A phenylalanine set on a helix, with an aspartate as its next neighbour, marks a site where hydrophobic and acidic side chains lie close together. It belongs to the target, a DUF3775 domain-containing protein from Pseudomonadota, and the binder is a helical minibinder of 83 residues. All structures here are predictions, and every change in binding comes from a computational assessment of them rather than from experiment.

Target sequence: MLTISPEKICFILIKAREFDAKVEPLEEIPGSNPADDRDIEILEDFKDDPTAEELLSAIGSLNVDEQLDLLALLLIGRGDYTAEEWEEARAEAQVMRTDNIADYLMGTPNLGDLLEEGMSAFNLSCEDVNLAHL

Starting binder sequence: SEEERRRFVAVIILRYLFARAEIEAKERGLEHAIPRFFLALHEFIEERPDEDPKTLLEEGDEYFGELLAEAVAEAAERRARRQ

A model of the two together, with the target as the first chain:
């Protein structure tokens, strides 16, 4: 069973959705790929926006076991494992672990939706969690 | 801090490369390789913490091209064996 509390997952999920909304235009890549223009847009779009910093800080406040639980939950939400395969997902997360688990999580497209899918696989919903604290 | 800025840049580059990998893999029926692509790309970026962002993105794109070519070649080899 998940060690990280649903309240912490939901806080991360909310921040992840805010971040996902900010980066969606950058992820829609046309047929041509002008890297120079793209680099400028990436930097300018996020220069004064705290959304990425808030998500990174929220994940970084978790201990390593909690971060690995989030990664395993992501693998389940992505469809790599089922909820019944929690031990397998957790073992894979430990093999995948790096010094920067938060970077991997934040780099995953649609992180918020995938975390919600993972929670749903455990019959958890952020509608059932008191979000007033958030 | 400068460390946080480096991580922020790395994360944005990862988002771009992961999205690229997802699109290219789906176009070729290689969805099963997406986790391998993500892990390899993350490792590539993590190993280069001092690289300037434009160069890192360009090198990351080139590296993904290599990963994709290997996956395409593997798929073609399996098809040839089923003749």
């Amino acid at each position: 069973m998940l060690t990280i509390s649903p309240e912490k997952i939901c806080f991360i999920l909310i921040k992840a959705r805010e971040f996902d909304a900010k980066v969606e235009p950058l992820e829609e890549i046309p047929g041509s790929n002008p890297a120079d223009d793209r680099d400028i847009e990436i930097l300018e779009d996020f220069k004064d926006d705290p959304t990425a910093e808030e998500l990174l800080s929220a994940i970084g406040s978790l201990n390593v076991d909690e971060q690995l639980d989030l990664l395993a939950l992501l693998l389940i939400g992505r469809g790599d494992y089922t909820a019944e395969e929690w031990e397998e997902a957790r073992a894979e997360a430990q093999v995948m672990r790096t010094d920067n688990i938060a970077d991997y999580l934040m780099g995953t497209p649609n992180l918020g939706d995938l975390l919600e899918e993972g929670m749903s696989a455990f019959n958890l919903s952020c509608e059932d969690v008191n979000l007033a604290h958030l | 801090s400068e460390e946080e800025r480096r991580r922020f840049v790395a994360v944005i580059i990862l988002r771009y490369l992961f999205a690229r990998a997802e699109i290219e893999a789906k176009e070729r029926g290689l969805e099963h390789a997406i986790p391998r692509f993500f892990l390899a790309l993350h490792e590539f970026i993590e190993e280069r913490p001092d690289e300037d962002p434009k160069t890192l993105l360009e090198e990351g794109d080139e590296y993904f091209g290599e990963l994709l070519a290997e996956a395409v070649a593997e798929a073609a080899e399996r098809r040839a064996r089923r003749q």

In the starting model, the binder's first helix lies across that phenylalanine, target F19. Its second helix reaches target M96 and Y104, and its third approaches an acidic stretch around target D36. Each trial makes substitutions in the binder and is compared with the working design, the best sequence up to that point.

Trial 1 makes K54→T in the third helix, where the lysine forms a salt bridge with target D36 and rests against D39. The modelled interface is essentially unchanged, and K54 stays. Threonine gives up the charge pair and contacts target I40 instead, so the bridge is probably either of little value or offset by the new packing.

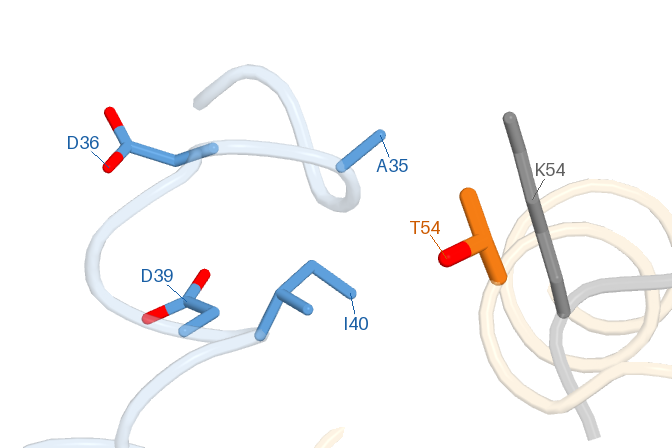
K54→T beside target A35, D36, D39 and I40, with the old side chain in gray, the new one in orange and target residues in blue. Dashes in these pictures mark polar contacts in a single prediction; the text counts only contacts that most of the models share.

Trial 2 introduces V11→I in the first helix, at a valine that contacts target F19, D103 and M106. The result is a predicted gain, and I11 enters the working design. Isoleucine keeps F19 and M106 but not D103, while binder F8 picks up target L56 and binder K54 picks up target A35. The extra carbon probably fills the space between the phenylalanine and methionine more completely.

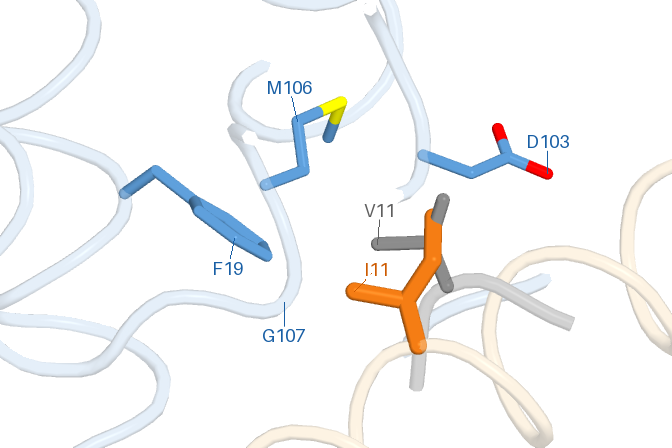
V11→I among target F19, D103, M106 and G107.

Trial 3, E22→D, shortens a first-helix glutamate that only grazes target R78. The variant scores level with the working design and is set aside. Aspartate makes no lasting contact with the target, which suggests that the original approach to the arginine contributes little.

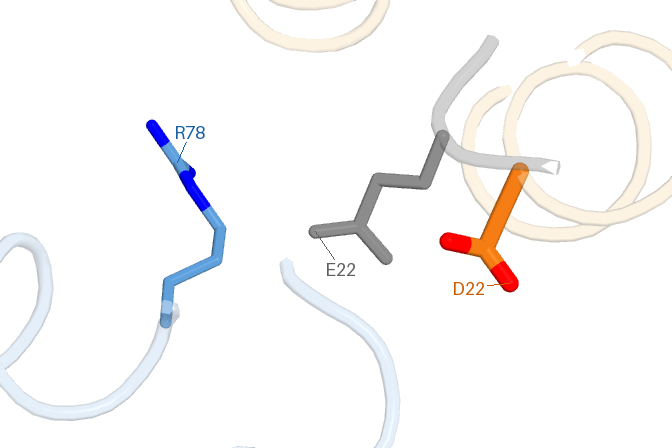
E22→D near target R78.

In trial 4, A19→M replaces a first-helix alanine that lightly touches target P109. No predicted gain or loss follows, and alanine remains. Methionine extends to target E27 and P30, but burying a little more surface may only just repay the cost of ordering a flexible side chain.

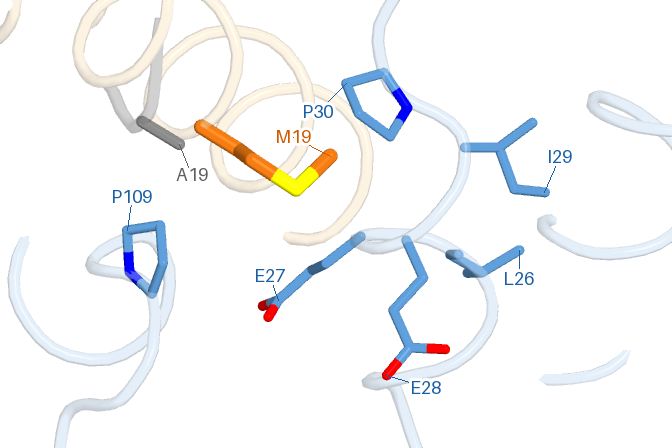
A19→M with target L26 through P30 and P109.

Trial 5 combines L14→W/P53→V. The leucine, in the first helix, brushes target D103 and G107, and the proline, at the start of the third, brushes target I40 and L43. The modelled interface deteriorates, and both substitutions are dropped. The variant cannot be placed reliably on the target. Tryptophan may be too bulky so close to the target backbone, although its effect cannot be separated from that of the valine.

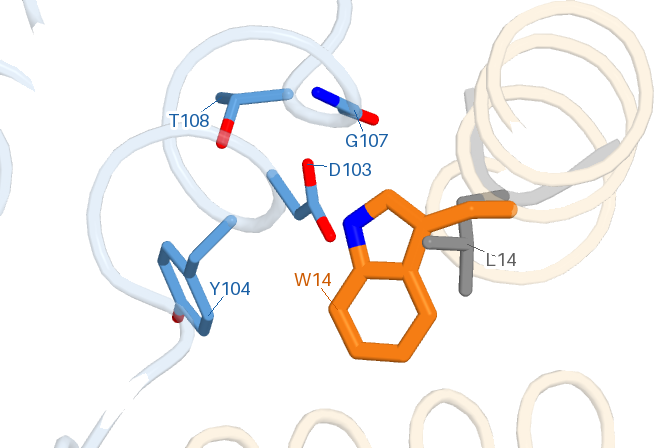
L14→W beside target D103, Y104, G107 and T108.

Trial 6 changes the same proline alone, with P53→Q, next to target I40 and L43. The modelled interaction is about as strong as before, so proline stays. Glutamine remains at the margin, skimming those residues along with target E44 and K47. Elsewhere, binder V9, A19 and F38 gain contacts while binder I11 loses target F19. Position 53 thus appears not to require proline.

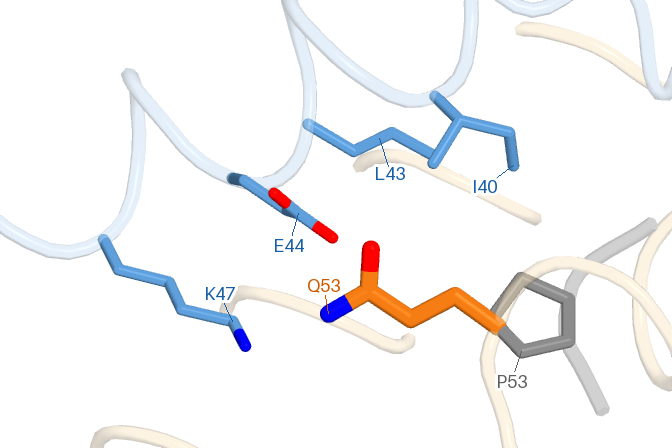
P53→Q near target I40, L43, E44 and K47.

Trial 7 tests F18→V, at a first-helix ring that lies against target Y104, G107 and P109. The variant scores about the same and is not retained. Of those partners valine keeps only P109, and binder I11 again loses target F19. However, binder F38 now reaches target G107, and binder V9 and A19 also add contacts, so repacking may make up for the missing ring.

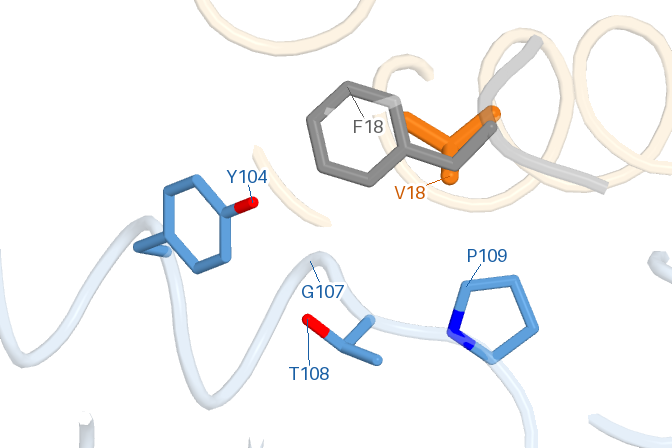
F18→V against target Y104, G107, T108 and P109.

With I11→S, trial 8 returns to the isoleucine lodged against target F19 and M106. This variant is expected to be a weaker binder, and I11 is kept. No dependable bound arrangement emerges. Serine is small and polar, and would probably leave a gap beside these nonpolar partners. Together with the earlier valine, it points to a preference for hydrophobic bulk here.

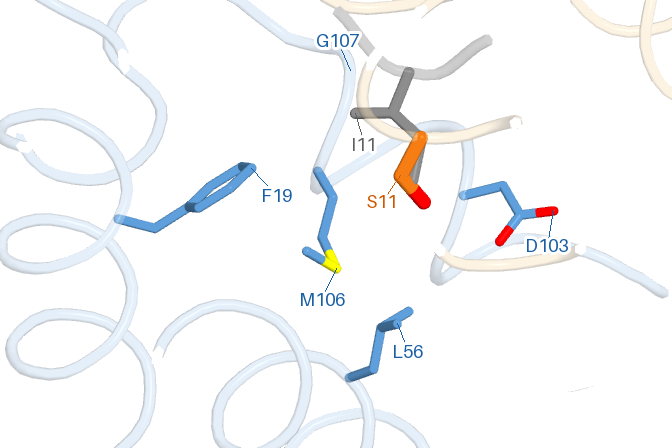
I11→S among target F19, L56, D103, M106 and G107.

Trial 9 makes L67→V/R82→A, at third-helix positions that have no persistent contact with the target. The modelled interface neither improves nor deteriorates, and the pair is discarded. The new residues also stay clear of the target, consistent with the neutral result, and only small contact shifts appear at binder I11, R15 and K54.

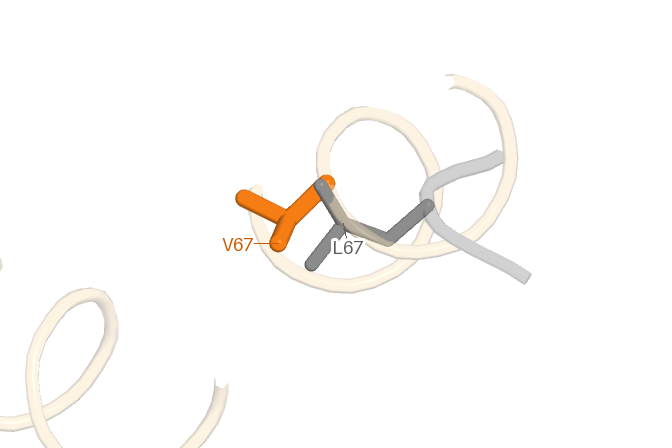
L67→V, with no target residue near enough to be drawn.

Trial 10 applies R15→L to the middle of the first helix. The arginine forms salt bridges with target D20 and E27, hydrogen bonds to the backbone of target M106 and T108, and lies along F19, V23, E27, G107 and P109. A large predicted loss results, and R15 stays. The model finds no convincing placement for the variant. Leucine offers nonpolar surface but neither charge nor side-chain hydrogen bond donors, which probably leaves the carboxylates and backbone carbonyls without a partner.

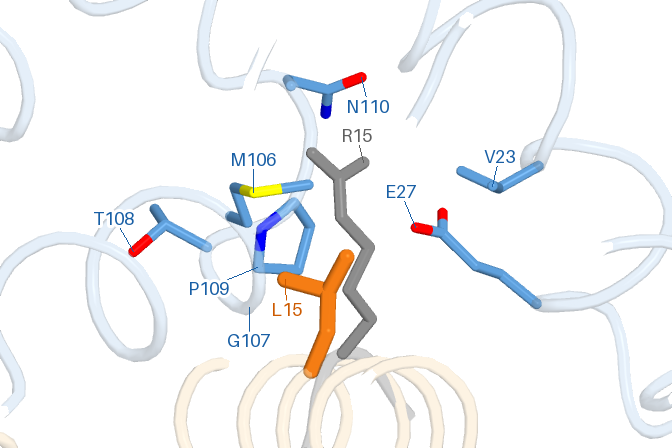
R15→L laid onto the earlier design's pose, with target V23, E27 and M106 through N110.

Trial 11 tries R15→Y at the same arginine, between the target's acidic side chains and its backbone at M106 and T108. The variant scores far below the working design and is rejected. Its position on the target is likewise uncertain. Tyrosine has length and a hydroxyl, but its rigid, neutral ring is unlikely to stand in for a guanidinium group. Both replacements suggest that this pocket needs positive charge and hydrogen bond donors together.

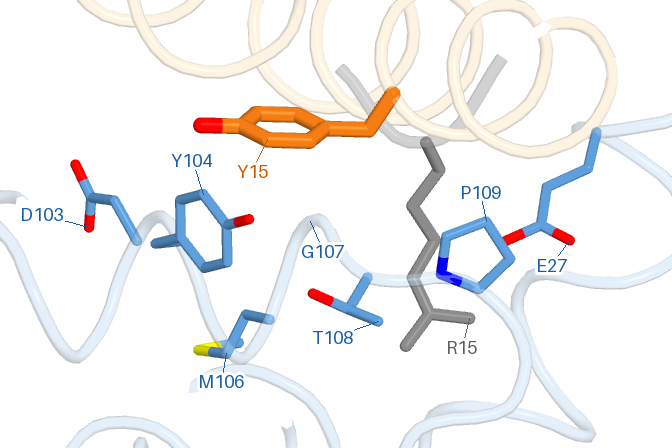
R15→Y laid onto the earlier design's pose, with target E27, D103, Y104 and M106 through P109.

Trial 12 pairs I12→L/L39→Q. The first-helix isoleucine sits against target V23, L43 and F46, while the second-helix leucine makes only glancing contact with target M96. The modelled interaction gets stronger, and both substitutions are carried forward. Binder L12 keeps the isoleucine's partners and adds target F19, and binder Q39 settles against target M96. Leucine branches farther from the backbone and may fit this hydrophobic hollow better, but either substitution could be responsible.

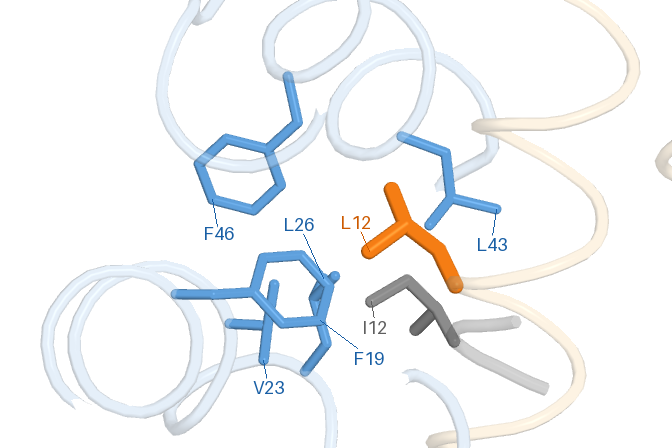
I12→L among target F19, V23, L26, L43 and F46.

Trial 13 makes R7→S early in the first helix, where arginine leans on target L56 and D103 and forms a salt bridge with the latter. The modelled interface deteriorates sharply, so R7 is kept. Serine has no stable contact with the target, and binder R15 also loses its packing against target D20. The long arginine probably secures this end of the helix by supplying both nonpolar surface and a complementary charge.

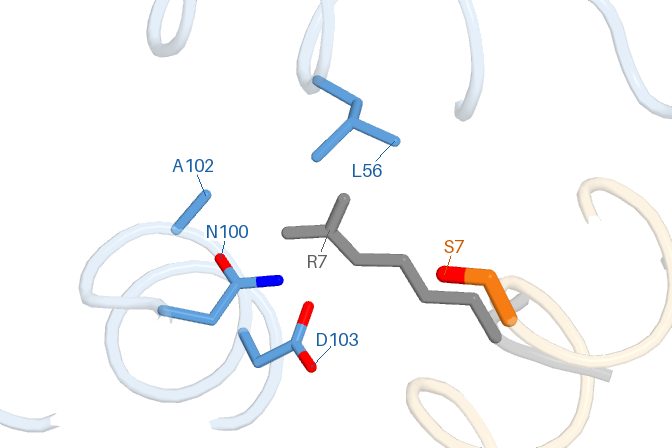
R7→S near target L56, N100, A102 and D103.

In trial 14, L12→V trims the leucine that meets target F19, V23, L43 and F46. The outcome is a predicted loss, and leucine remains. Valine touches target L26 and L43 but loses V23 and both aromatic rings. It is probably too short to span a hollow in which isoleucine and leucine both reach V23 and F46.

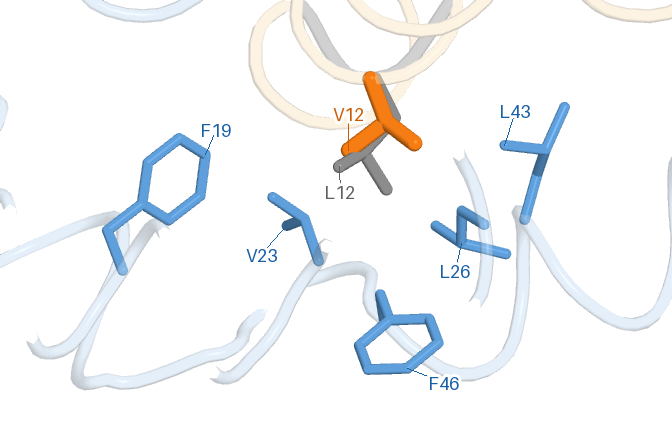
L12→V with target F19, V23, L26, L43 and F46.

Trial 15 introduces H42→F in the second helix, at a histidine that rests on target Y104. The variant scores above the working design and replaces it. Phenylalanine retains Y104 and also contacts target R97, N100 and D103. Its larger, less polar ring probably covers the tyrosine and the adjoining loop more fully, with less cost for shedding water.

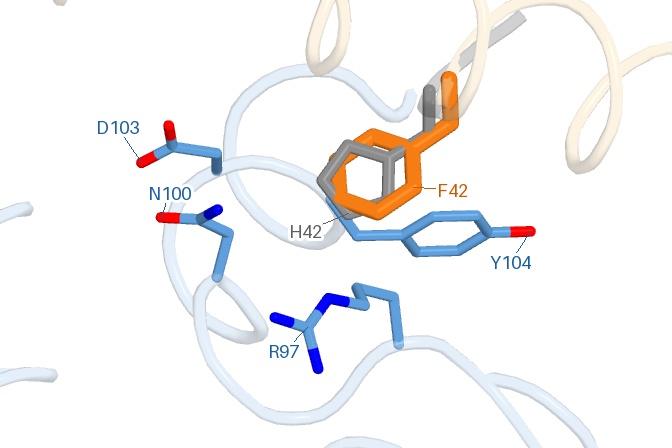
H42→F against target R97, N100, D103 and Y104.

Trial 16 combines R5→Y/E58→D. The first-helix arginine contacts target K47 and forms a salt bridge with D48, and the third-helix glutamate contacts target A35. Predicted binding holds steady, and neither substitution is adopted. Tyrosine keeps K47 without the bridge, while aspartate scarcely reaches A35. Other contacts are traded, with binder F42 and E46 gaining target T98 and binder L12 losing target F19. The bridge at this edge appears dispensable, at least in this combination.

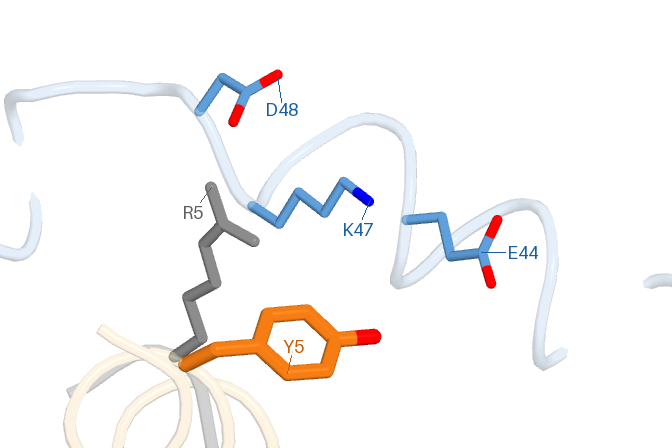
R5→Y beside target E44, K47 and D48.

Trial 17 makes F8→L/P53→A. The first-helix phenylalanine lies on target K47, A52, E53 and L56, and the proline skims target I40 and E44. The modelled interface improves, and both substitutions join the working design. Binder L8 keeps the ring's partners except K47, and binder A53 stays as peripheral as the proline. Binder I11 now reaches target L56, and binder L14 contacts target D103. The smaller leucine may let the first helix seat more closely, though a contribution from the alanine cannot be excluded.

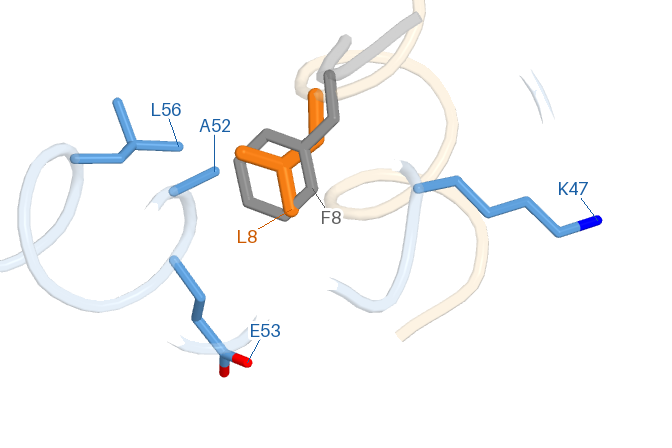
F8→L against target K47, A52, E53 and L56.

Trial 18, E58→Q, removes the charge from the glutamate that touches target A35. The variant is expected to bind about as well, and E58 stays. Glutamine makes the same contact, suggesting that charge matters little against this alanine.

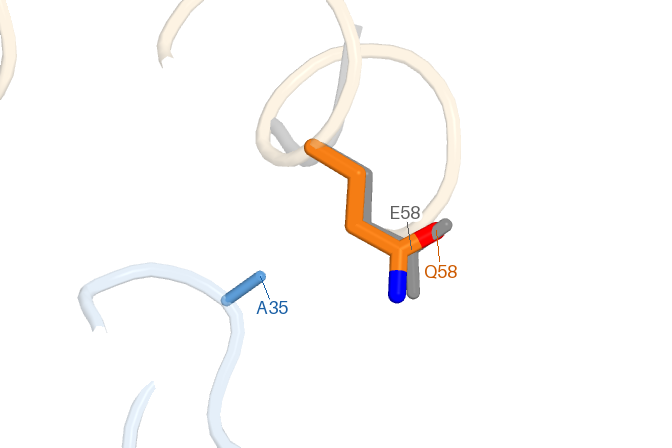
E58→Q next to target A35.

The best design overall is the one from trial 17, carrying F8→L/V11→I/I12→L/L39→Q/H42→F/P53→A. It is expected to be a much stronger binder than the starting design, and its interface is modelled with confidence.

Final binder sequence: SEEERRRLVAILILRYLFARAEIEAKERGLEHAIPRFFQALFEFIEERPDEDAKTLLEEGDEYFGELLAEAVAEAAERRARRQ

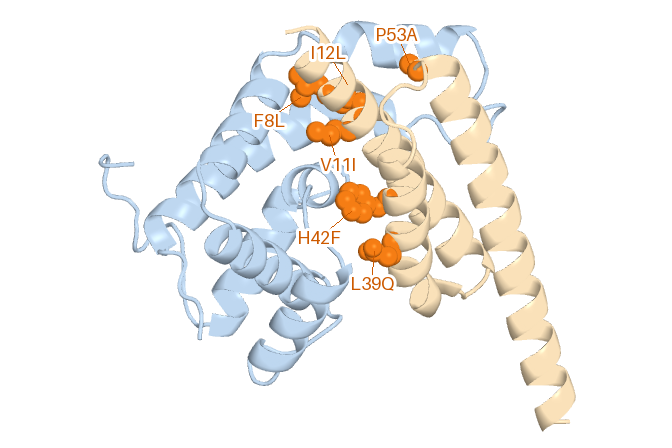
The whole final complex, with the target in pale blue, the binder in pale orange and side chains that differ from the start as orange spheres.

Against this target, the predictions favor a helix that presents aliphatic side chains between arginines. Binder R15 pairs with target D20 and E27 and hydrogen bonds to the target backbone at M106, while binder R7 pairs with target D103. Between them, the models prefer isoleucine at binder position 11, against target M106 and L56, and a leucine-sized side chain at 12, against target F19 and F46. Leucine at binder position 8 suits the surface around target A52 and L56, although it is tested only alongside another substitution. On the second helix, phenylalanine at 42 is favored over histidine for covering target Y104 and the nearby loop.

The predictions argue most strongly against replacing either arginine with an uncharged residue. They also disfavor a small polar residue at binder position 11, a shorter side chain at 12 and, less certainly, tryptophan at 14. The substitutions tried at binder positions 5, 18, 19, 22, 54, 58, 67 and 82 make little predicted difference, so the modelled gains lie mainly in fitting the hydrophobic surfaces closely while keeping both arginines in place.